Designing a minibinder against a bacterial DUF1844 protein

The target is a bacterial protein containing a DUF1844 domain, and the sequence here may cover only part of it.

Target: MLASAEEVGVSARPEISFNALVVSLATSAAVHLGDVVDSSSGKRQSPNIEAAGHMLDLLVVLADKTKGNLTPGEEVFLTRVLKELRMRYAEACNSGGSATP

The site combines two helical stretches, around Val23 and Val81, with a loop running from Asp35 to Gln45.

Starting binder, 93 residues: SSEERRRALRELRREVEREGERLMALISRAIAEGERALAEELLRRARRYAEGVERIVEEAEEEAEEEEAKEVHKLRQALQFYQIHIRIYSLGV

Modelled complex:
């Protein structure tokens, strides 16, 4: 379907896969951790650790509720995403707490 | 003209967004189906595309006038989302 006439402006919405759901939540976490500059100001926002943690909690709930019901590829992907985001979250918490006196 | 440059920047931003939707859907499916070689090839393609857009964005940021600044920023943001998707999906290979 890559060559369909729907690719411009009024494209059919992309098929929502499980991995796309995972990426959506992970992207929200990354934004809260400061990976994207806010479009309105052009300046990097301070990390929102609480919101990033909330996104991680949502991913954990998702992992729990889907246990035993994922393909091997989906399970590996979700596991790796969670591991990476937890690491990034911990780094953000430490950077915030380690500001030079 | 400034108007022509703003239009070109908007068109590139929309292209980045469309390319992102199409390619990430293919990558997502390849990962879910365990097709590692395909996912890796698609990710290599995505990274190469992002590198090309990055150069264009950097040049635009250096040359932008006030009238273009918002559109350059929107393009930078679209590229950043594309790059985040690449990084996250790379965990699946």
């Amino acid at each position: 379907m890559l060559a369909s006439a729907e690719e411009v402006g009024v494209s059919a919405r992309p098929e929502i896969s499980f991995n796309a759901l995972v990426v959506s939540l992970a992207t929200s976490a990354a934004v809260h951790l400061g990976d994207v500059v806010d479009s309105s100001s052009g300046k990097r926002q301070s990390p929102n650790i609480e919101a990033a943690g909330h996104m991680l909690d949502l991913l954990v709930v998702l992992a729990d509720k889907t246990k035993g019901n994922l393909t091997p590829g989906e399970e590996v992907f979700l596991t790796r995403v969670l591991k990476e985001l937890r690491m990034r979250y911990a780094e953000a918490c430490n950077s915030g707490g380690s500001a030079t006196p | 003209s400034s108007e022509e440059r703003r239009r070109a920047l908007r068109e590139l931003r929309r292209e980045v967004e469309r390319e992102g939707e199409r390619l990430m859907a293919l990558i997502s499916r390849a990962i879910a189906e365990g097709e590692r070689a395909l996912a890796e090839e698609l990710l290599r393609r995505a990274r190469r595309y992002a590198e090309g857009v990055e150069r264009i964005v950097e040049e635009a940021e250096e040359e932008a006038e006030e009238e273009e600044a918002k559109e350059v920023h929107k393009l930078r943001q679209a590229l950043q989302f594309y790059q985040i998707h690449i990084r996250i999906y790379s965990l699946g290979v």

Nothing here is measured in the laboratory; all structures and binding effects are computational predictions. Every mutation is in the binder, and each mutant is compared with the reference, the best design so far.

Problem: In the binder's first helix, Arg29 forms a salt bridge with target Glu15, and in its third, Tyr89 rests against target Val23. Can I order p.Arg29Met/p.Tyr89Val without worrying about losing binding?

Solution: No, predicted binding drops sharply. Met29 finds no stable partner, and Val89 only grazes target Val23 and Phe77. Losing either the charge pair or the ring could be responsible.

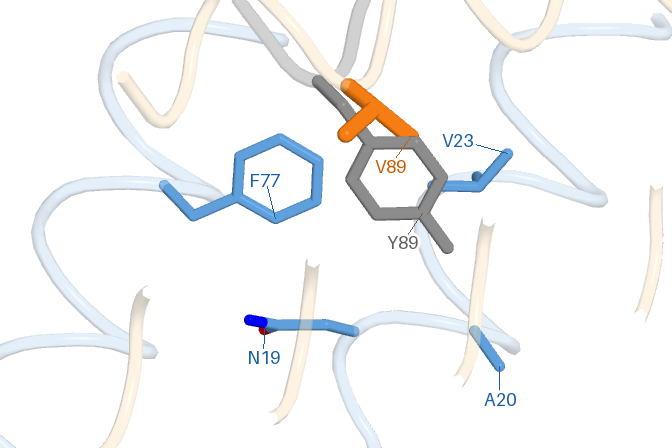
Close-up of p.Tyr89Val with target Val23 and Phe77, showing the old side chain in gray, the new in orange and target residues in blue. Each close-up shows one of several predicted models, with close polar atoms joined by dashes; only those that persist from model to model count as bonds in the text.

Problem: Glu21, in the first helix, makes no lasting contact. Leu91, in the third, lies against target Arg80, Val81 and Glu84, and its backbone hydrogen-bonds to Arg80. Does p.Glu21Phe/p.Leu91Phe leave binding unchanged?

Solution: No, predicted binding goes down. Phe21 reaches target Pro14, but Phe91 loses Arg80, and binder Gln77 releases the target loop. The bulkier ring at 91 may shift the helix, though neither mutation is tested alone.

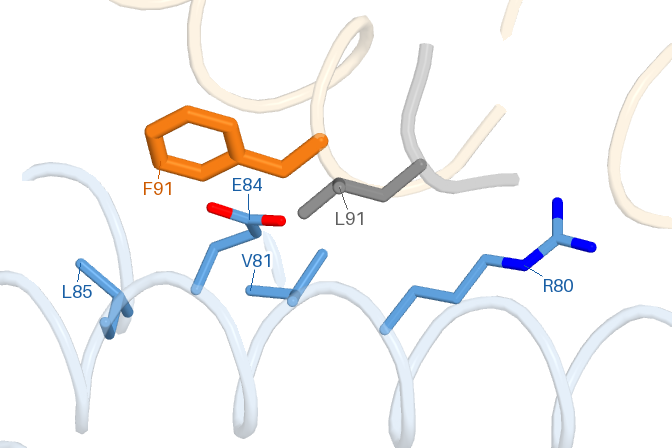
p.Leu91Phe with target Arg80, Val81, Glu84 and Leu85.

Problem: Ser28, in the first helix, hydrogen-bonds to target Ser17. Is binding impaired by p.Ser28Ala?

Solution: No, it is predicted to be preserved. Ala28 bonds to target Asn19 through its backbone, so the hydroxyl seems dispensable. With no gain, the reference stays.

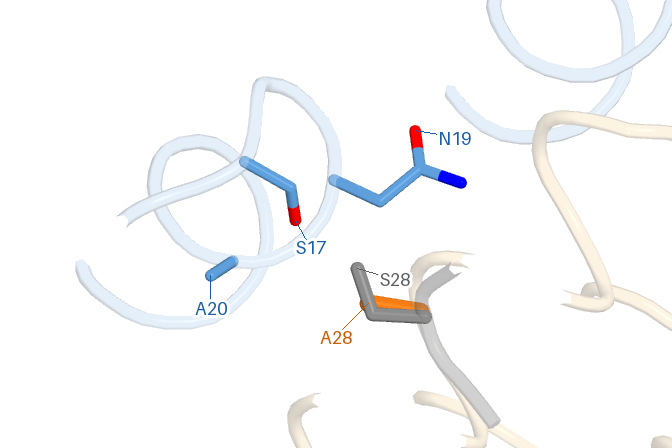
p.Ser28Ala with target Ser17, Asn19 and Ala20.

Problem: Ser28 still bonds to target Ser17, while Phe81, in the third helix, covers target Thr27, Val31 and Val36. How would p.Ser28Ala/p.Phe81Ile change the interaction with the target?

Solution: It is predicted to strengthen it, and this mutant becomes the reference. Ala28 settles against target Asn19 and Ala20. Ile81 retains only target Thr27, to which binder His85 now hydrogen-bonds. Since p.Ser28Ala alone is neutral, the gain probably needs Ile81, whose smaller size may let the helix seat better.

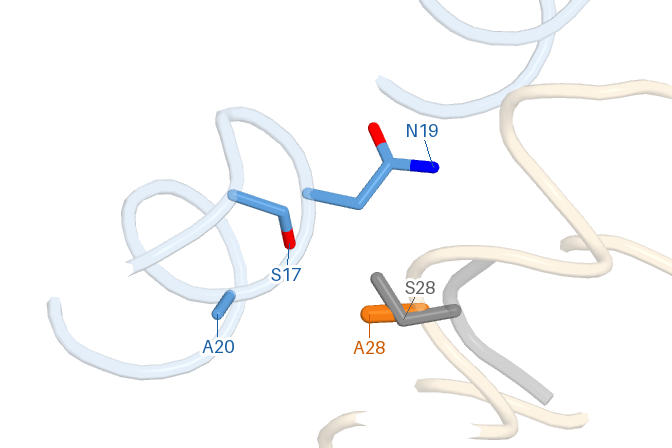
p.Ser28Ala in the double mutant, with target Ser17, Asn19 and Ala20.

Problem: His85, in the third helix, touches target Val23 and hydrogen-bonds to target Thr27. Can I order p.His85Glu without worrying about losing binding?

Solution: Yes, predicted binding holds steady, and the reference stays. Glu85 keeps only target Val23, suggesting that the hydrogen bond contributes little.

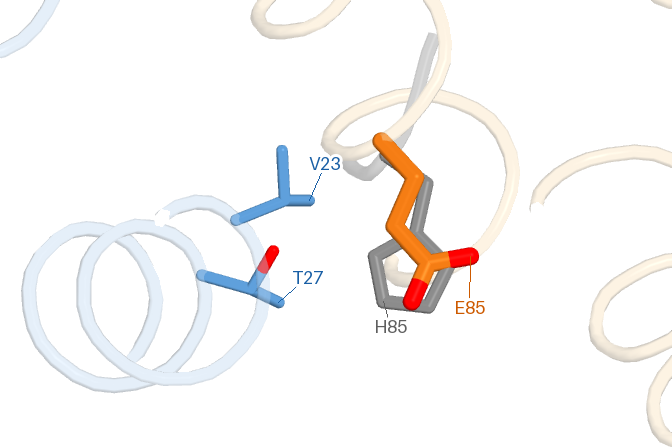
p.His85Glu with target Val23 and Thr27.

Problem: Ile84, in the third helix, sits against target Thr27, Ala30 and Asp35, and Tyr89 against target Val23 and Phe77. Does p.Ile84Thr/p.Tyr89Lys leave binding unchanged?

Solution: No, predicted binding falls steeply, and the binder can no longer be placed reliably. Both mutations bring polar groups to largely nonpolar surface, a plausible cause, but their shares are unknown.

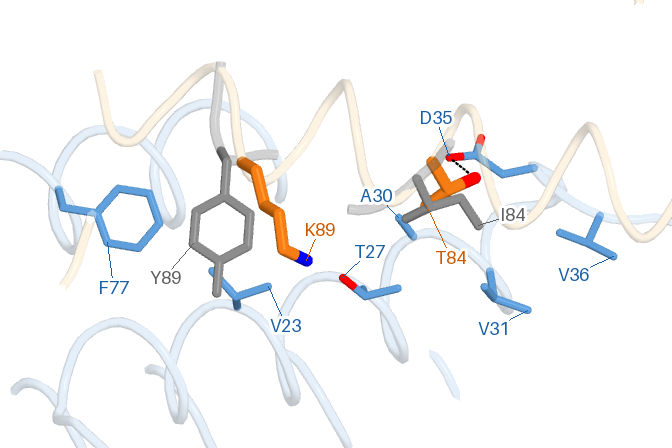
p.Ile84Thr/p.Tyr89Lys with target Val23, Thr27, Ala30, Asp35 and Phe77.

Problem: Ile88, in the third helix, meets target Val23, Ala26 and Thr27. Is binding impaired by p.Ile88Leu?

Solution: Not at all; predicted binding is enhanced, and Leu88 joins the reference. It touches just target Val23 and Ala26, so added contact is not the explanation. Leucine branches farther from the backbone, which generally suits helices and may fit this surface better.

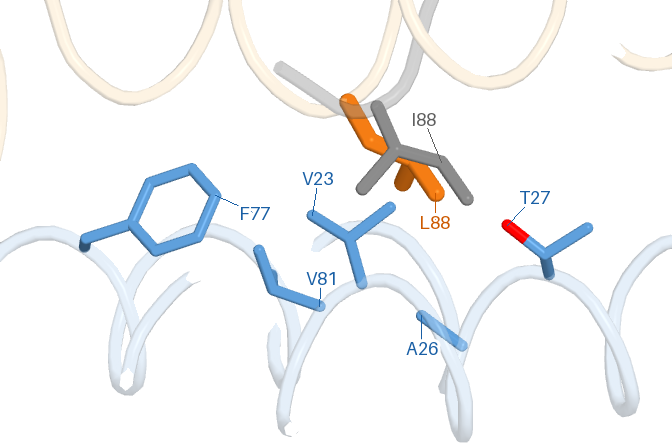
p.Ile88Leu with target Val23, Ala26 and Thr27.

Problem: Tyr89 now contacts target Asn19, Val23 and Phe77. How would p.Tyr89Phe change the interaction with the target?

Solution: It is not expected to change it, so Tyr89 stays. Phe89 loses target Asn19 but keeps Val23 and Phe77, suggesting that the ring does the work without the hydroxyl.

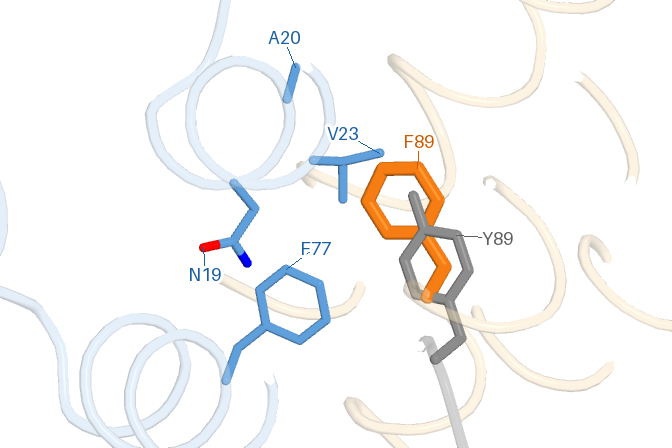
p.Tyr89Phe with target Asn19, Val23 and Phe77.

Problem: Ile84 lies on target Thr27, Ala30 and Asp35, and His85 on target Val23 and Thr27. Can I order p.Ile84Asn/p.His85Thr without worrying about losing binding?

Solution: No, a large drop is predicted. Both new residues merely brush the target, and binder Arg87 loses its salt bridge to target Asp35. A polar residue at 84 again accompanies a severe loss, which casts suspicion on it without isolating it.

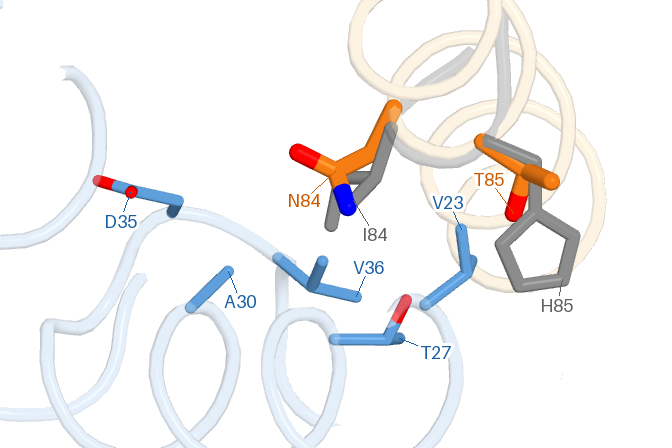
p.Ile84Asn/p.His85Thr with target Val23, Thr27, Ala30 and Asp35.

Problem: Ala28 rests on target Asn19. Does p.Ala28Thr leave binding unchanged?

Solution: No, computed binding goes down. Thr28 only skims target Ser17 and Ala20, and binder Tyr89 loses target Phe77. Serine and alanine both work here, so threonine's branch may be too bulky.

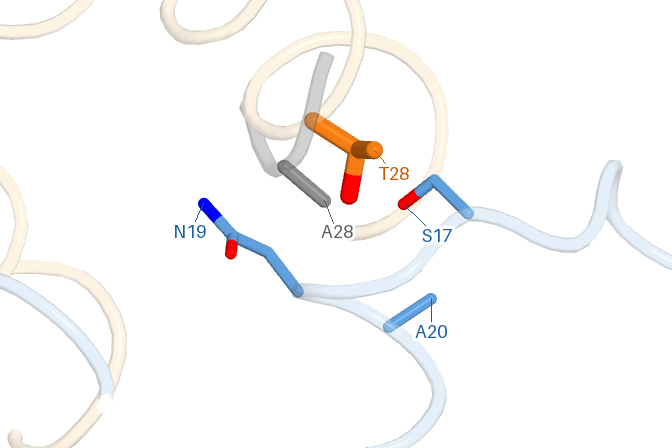
p.Ala28Thr with target Ser17, Asn19 and Ala20.

Problem: Lys70, in the third helix, grazes target Ser39, while His85 touches target Val23 and hydrogen-bonds to target Thr27. Is binding impaired by p.Lys70Val/p.His85Lys?

Solution: Not at all; it is predicted to improve, and both mutations enter the reference. Val70 lightly touches target Ser39 and Ser40. Lys85 lies along target Val23 and Thr27 without the hydrogen bond. These contacts do not explain the gain, and neither mutation can claim it alone.

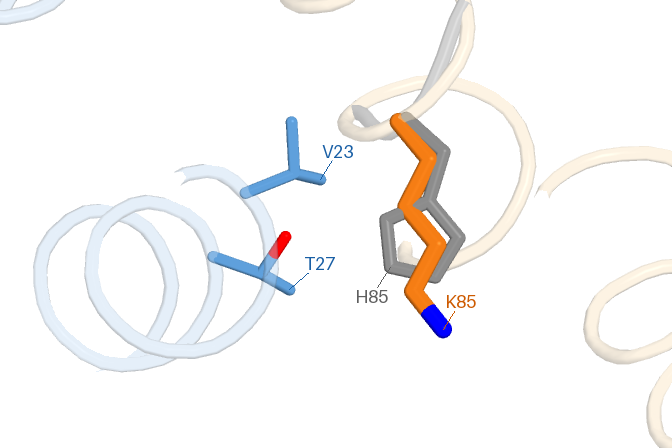
p.His85Lys with target Val23 and Thr27.

Problem: Arg76, in the third helix, leans on Val37 in the target loop. How would p.Arg76Ala change the interaction with the target?

Solution: It is predicted to weaken it. Ala76 has no steady contact, and binder His73 loses its hydrogen bonds to the backbone of target Ser40 and Gly42. The long arginine may help hold the loop in place.

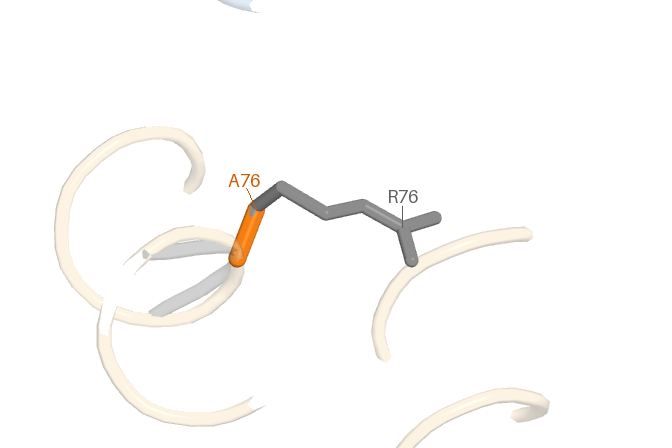
p.Arg76Ala, with the old binder laid onto the new pose and no target residue near enough to draw.

Problem: Leu91 contacts target Arg80, Val81 and Glu84. Can I order p.Leu91Gly without worrying about losing binding?

Solution: No, predicted binding drops. Gly91 scarcely reaches target Arg80, and a new salt bridge from binder Arg87 to target Glu84 does not compensate. Glycine offers no side chain for packing and may also fray the helix end.

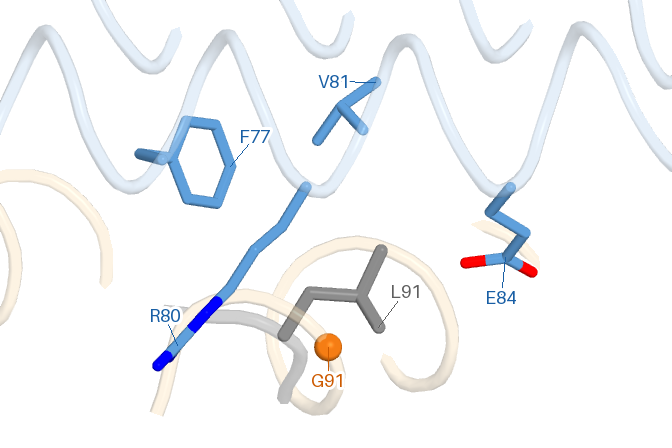
p.Leu91Gly with target Arg80, Val81 and Glu84.

Problem: Leu88 sits on target Val23 and Ala26. Does p.Leu88Ile leave binding unchanged?

Solution: No, predicted binding goes down, in agreement with the earlier opposite swap. Ile88 adds target Thr27, but binder His73 loses its hydrogen bonds to the loop. Branching near the backbone may disturb how the helix sits.

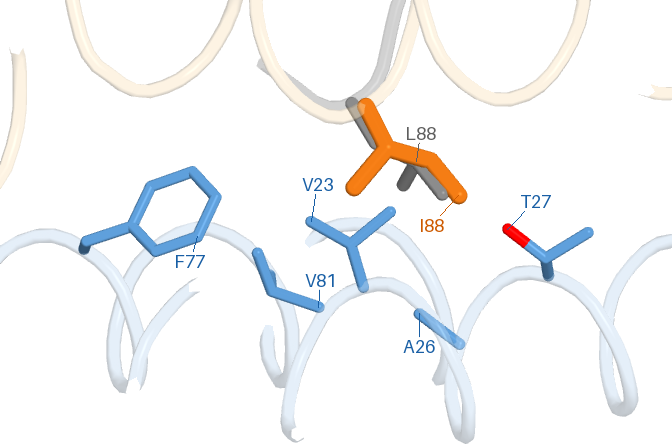
p.Leu88Ile with target Val23, Ala26 and Thr27.

Problem: Ala32, in the first helix, just brushes target Asn19. Is binding impaired by p.Ala32Ser?

Solution: No, modelled binding is preserved, and the reference stays. Ser32 makes the same faint contact, so this edge position seems indifferent to a hydroxyl.

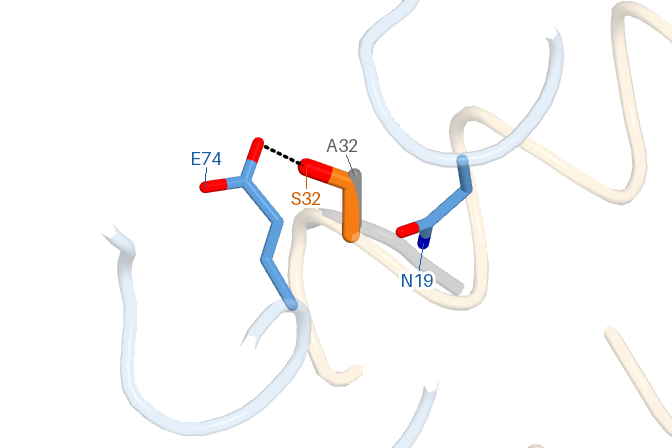
p.Ala32Ser with target Asn19 and Glu74.

Problem: Leu88 remains against target Val23 and Ala26. How would p.Leu88Val change the interaction with the target?

Solution: It is predicted to weaken it, although Val88 keeps both partners and adds target Val81. Valine, like isoleucine, branches next to the backbone, so shape again seems to outweigh extra contact.

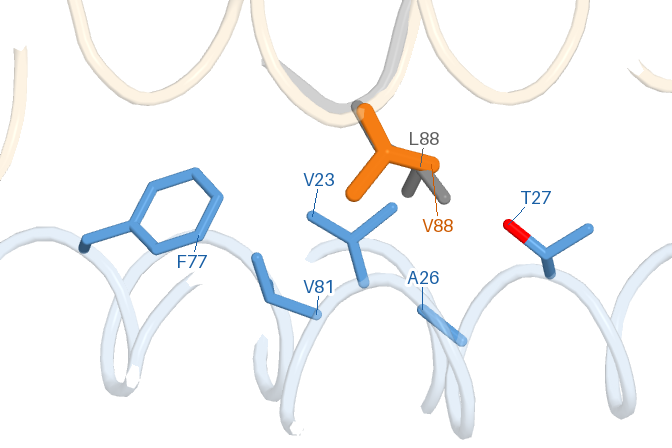
p.Leu88Val with target Val23, Ala26 and Val81.

Problem: Leu88 touches target Val23 and Ala26, and Tyr89 touches target Val23 and Phe77. Can I order p.Leu88Phe/p.Tyr89Val without worrying about losing binding?

Solution: No, binding is expected to drop. Phe88 spreads farther, onto target Thr27, Ala30, Val81 and Leu85, while Val89 loses target Phe77. Crowding at 88, the missing ring at 89, or both could be the cause.

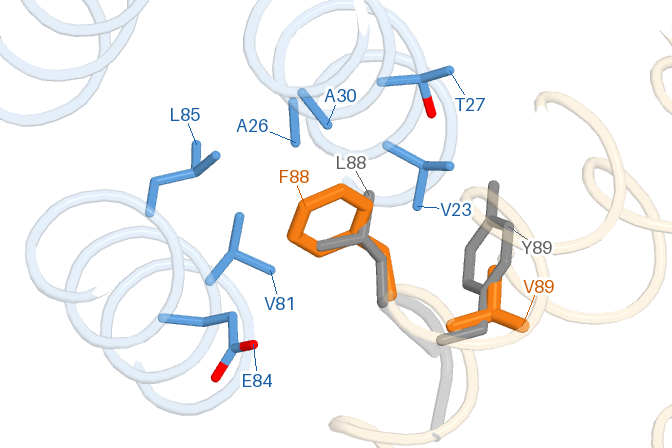
p.Leu88Phe/p.Tyr89Val with target Val23, Ala26, Thr27, Ala30, Val81 and Leu85.

The best design is p.Ser28Ala/p.Lys70Val/p.Phe81Ile/p.His85Lys/p.Ile88Leu. It is predicted to bind far better than the start, with a confidently modelled interface.

Final binder: SSEERRRALRELRREVEREGERLMALIARAIAEGERALAEELLRRARRYAEGVERIVEEAEEEAEEEEAVEVHKLRQALQIYQIKIRLYSLGV

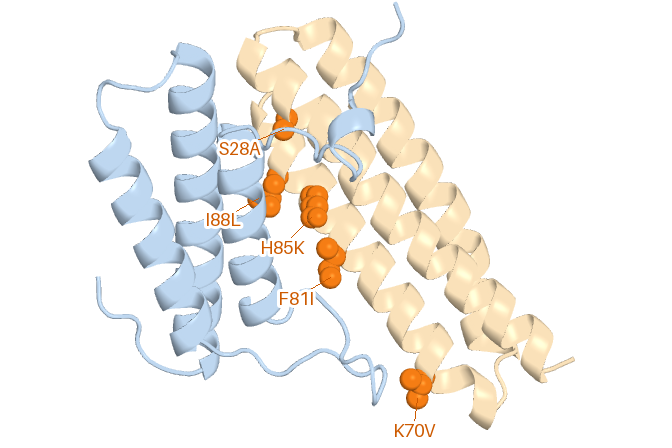
The final complex, with the target pale blue, the binder pale orange and side chains that differ from the start as orange spheres.

The predictions favor a binder whose third helix lays nonpolar side chains across target Val23, Ala26, Thr27, Ala30 and Phe77. That means leucine at binder position 88, isoleucine at 84 and an aromatic ring at 89, with Leu91 reaching target Arg80, Val81 and Glu84. Isoleucine is preferred to phenylalanine at 81, at least alongside Ala28. Position 85 accepts histidine, glutamate or, paired with Val70, lysine.

At the target loop, the favored design uses polar groups: binder His73, Gln77 and Gln80 hydrogen-bond to the backbone, Arg76 leans on target Val37, and Arg87 pairs with target Asp35.

The predictions argue against threonine at binder position 28, isoleucine or valine at 88, alanine at 76 and glycine at 91. Polar residues at 84 and loss of the ring at 89 also look risky, though they are seen only in double mutants. On this target, a good fit appears to matter more than touching more residues.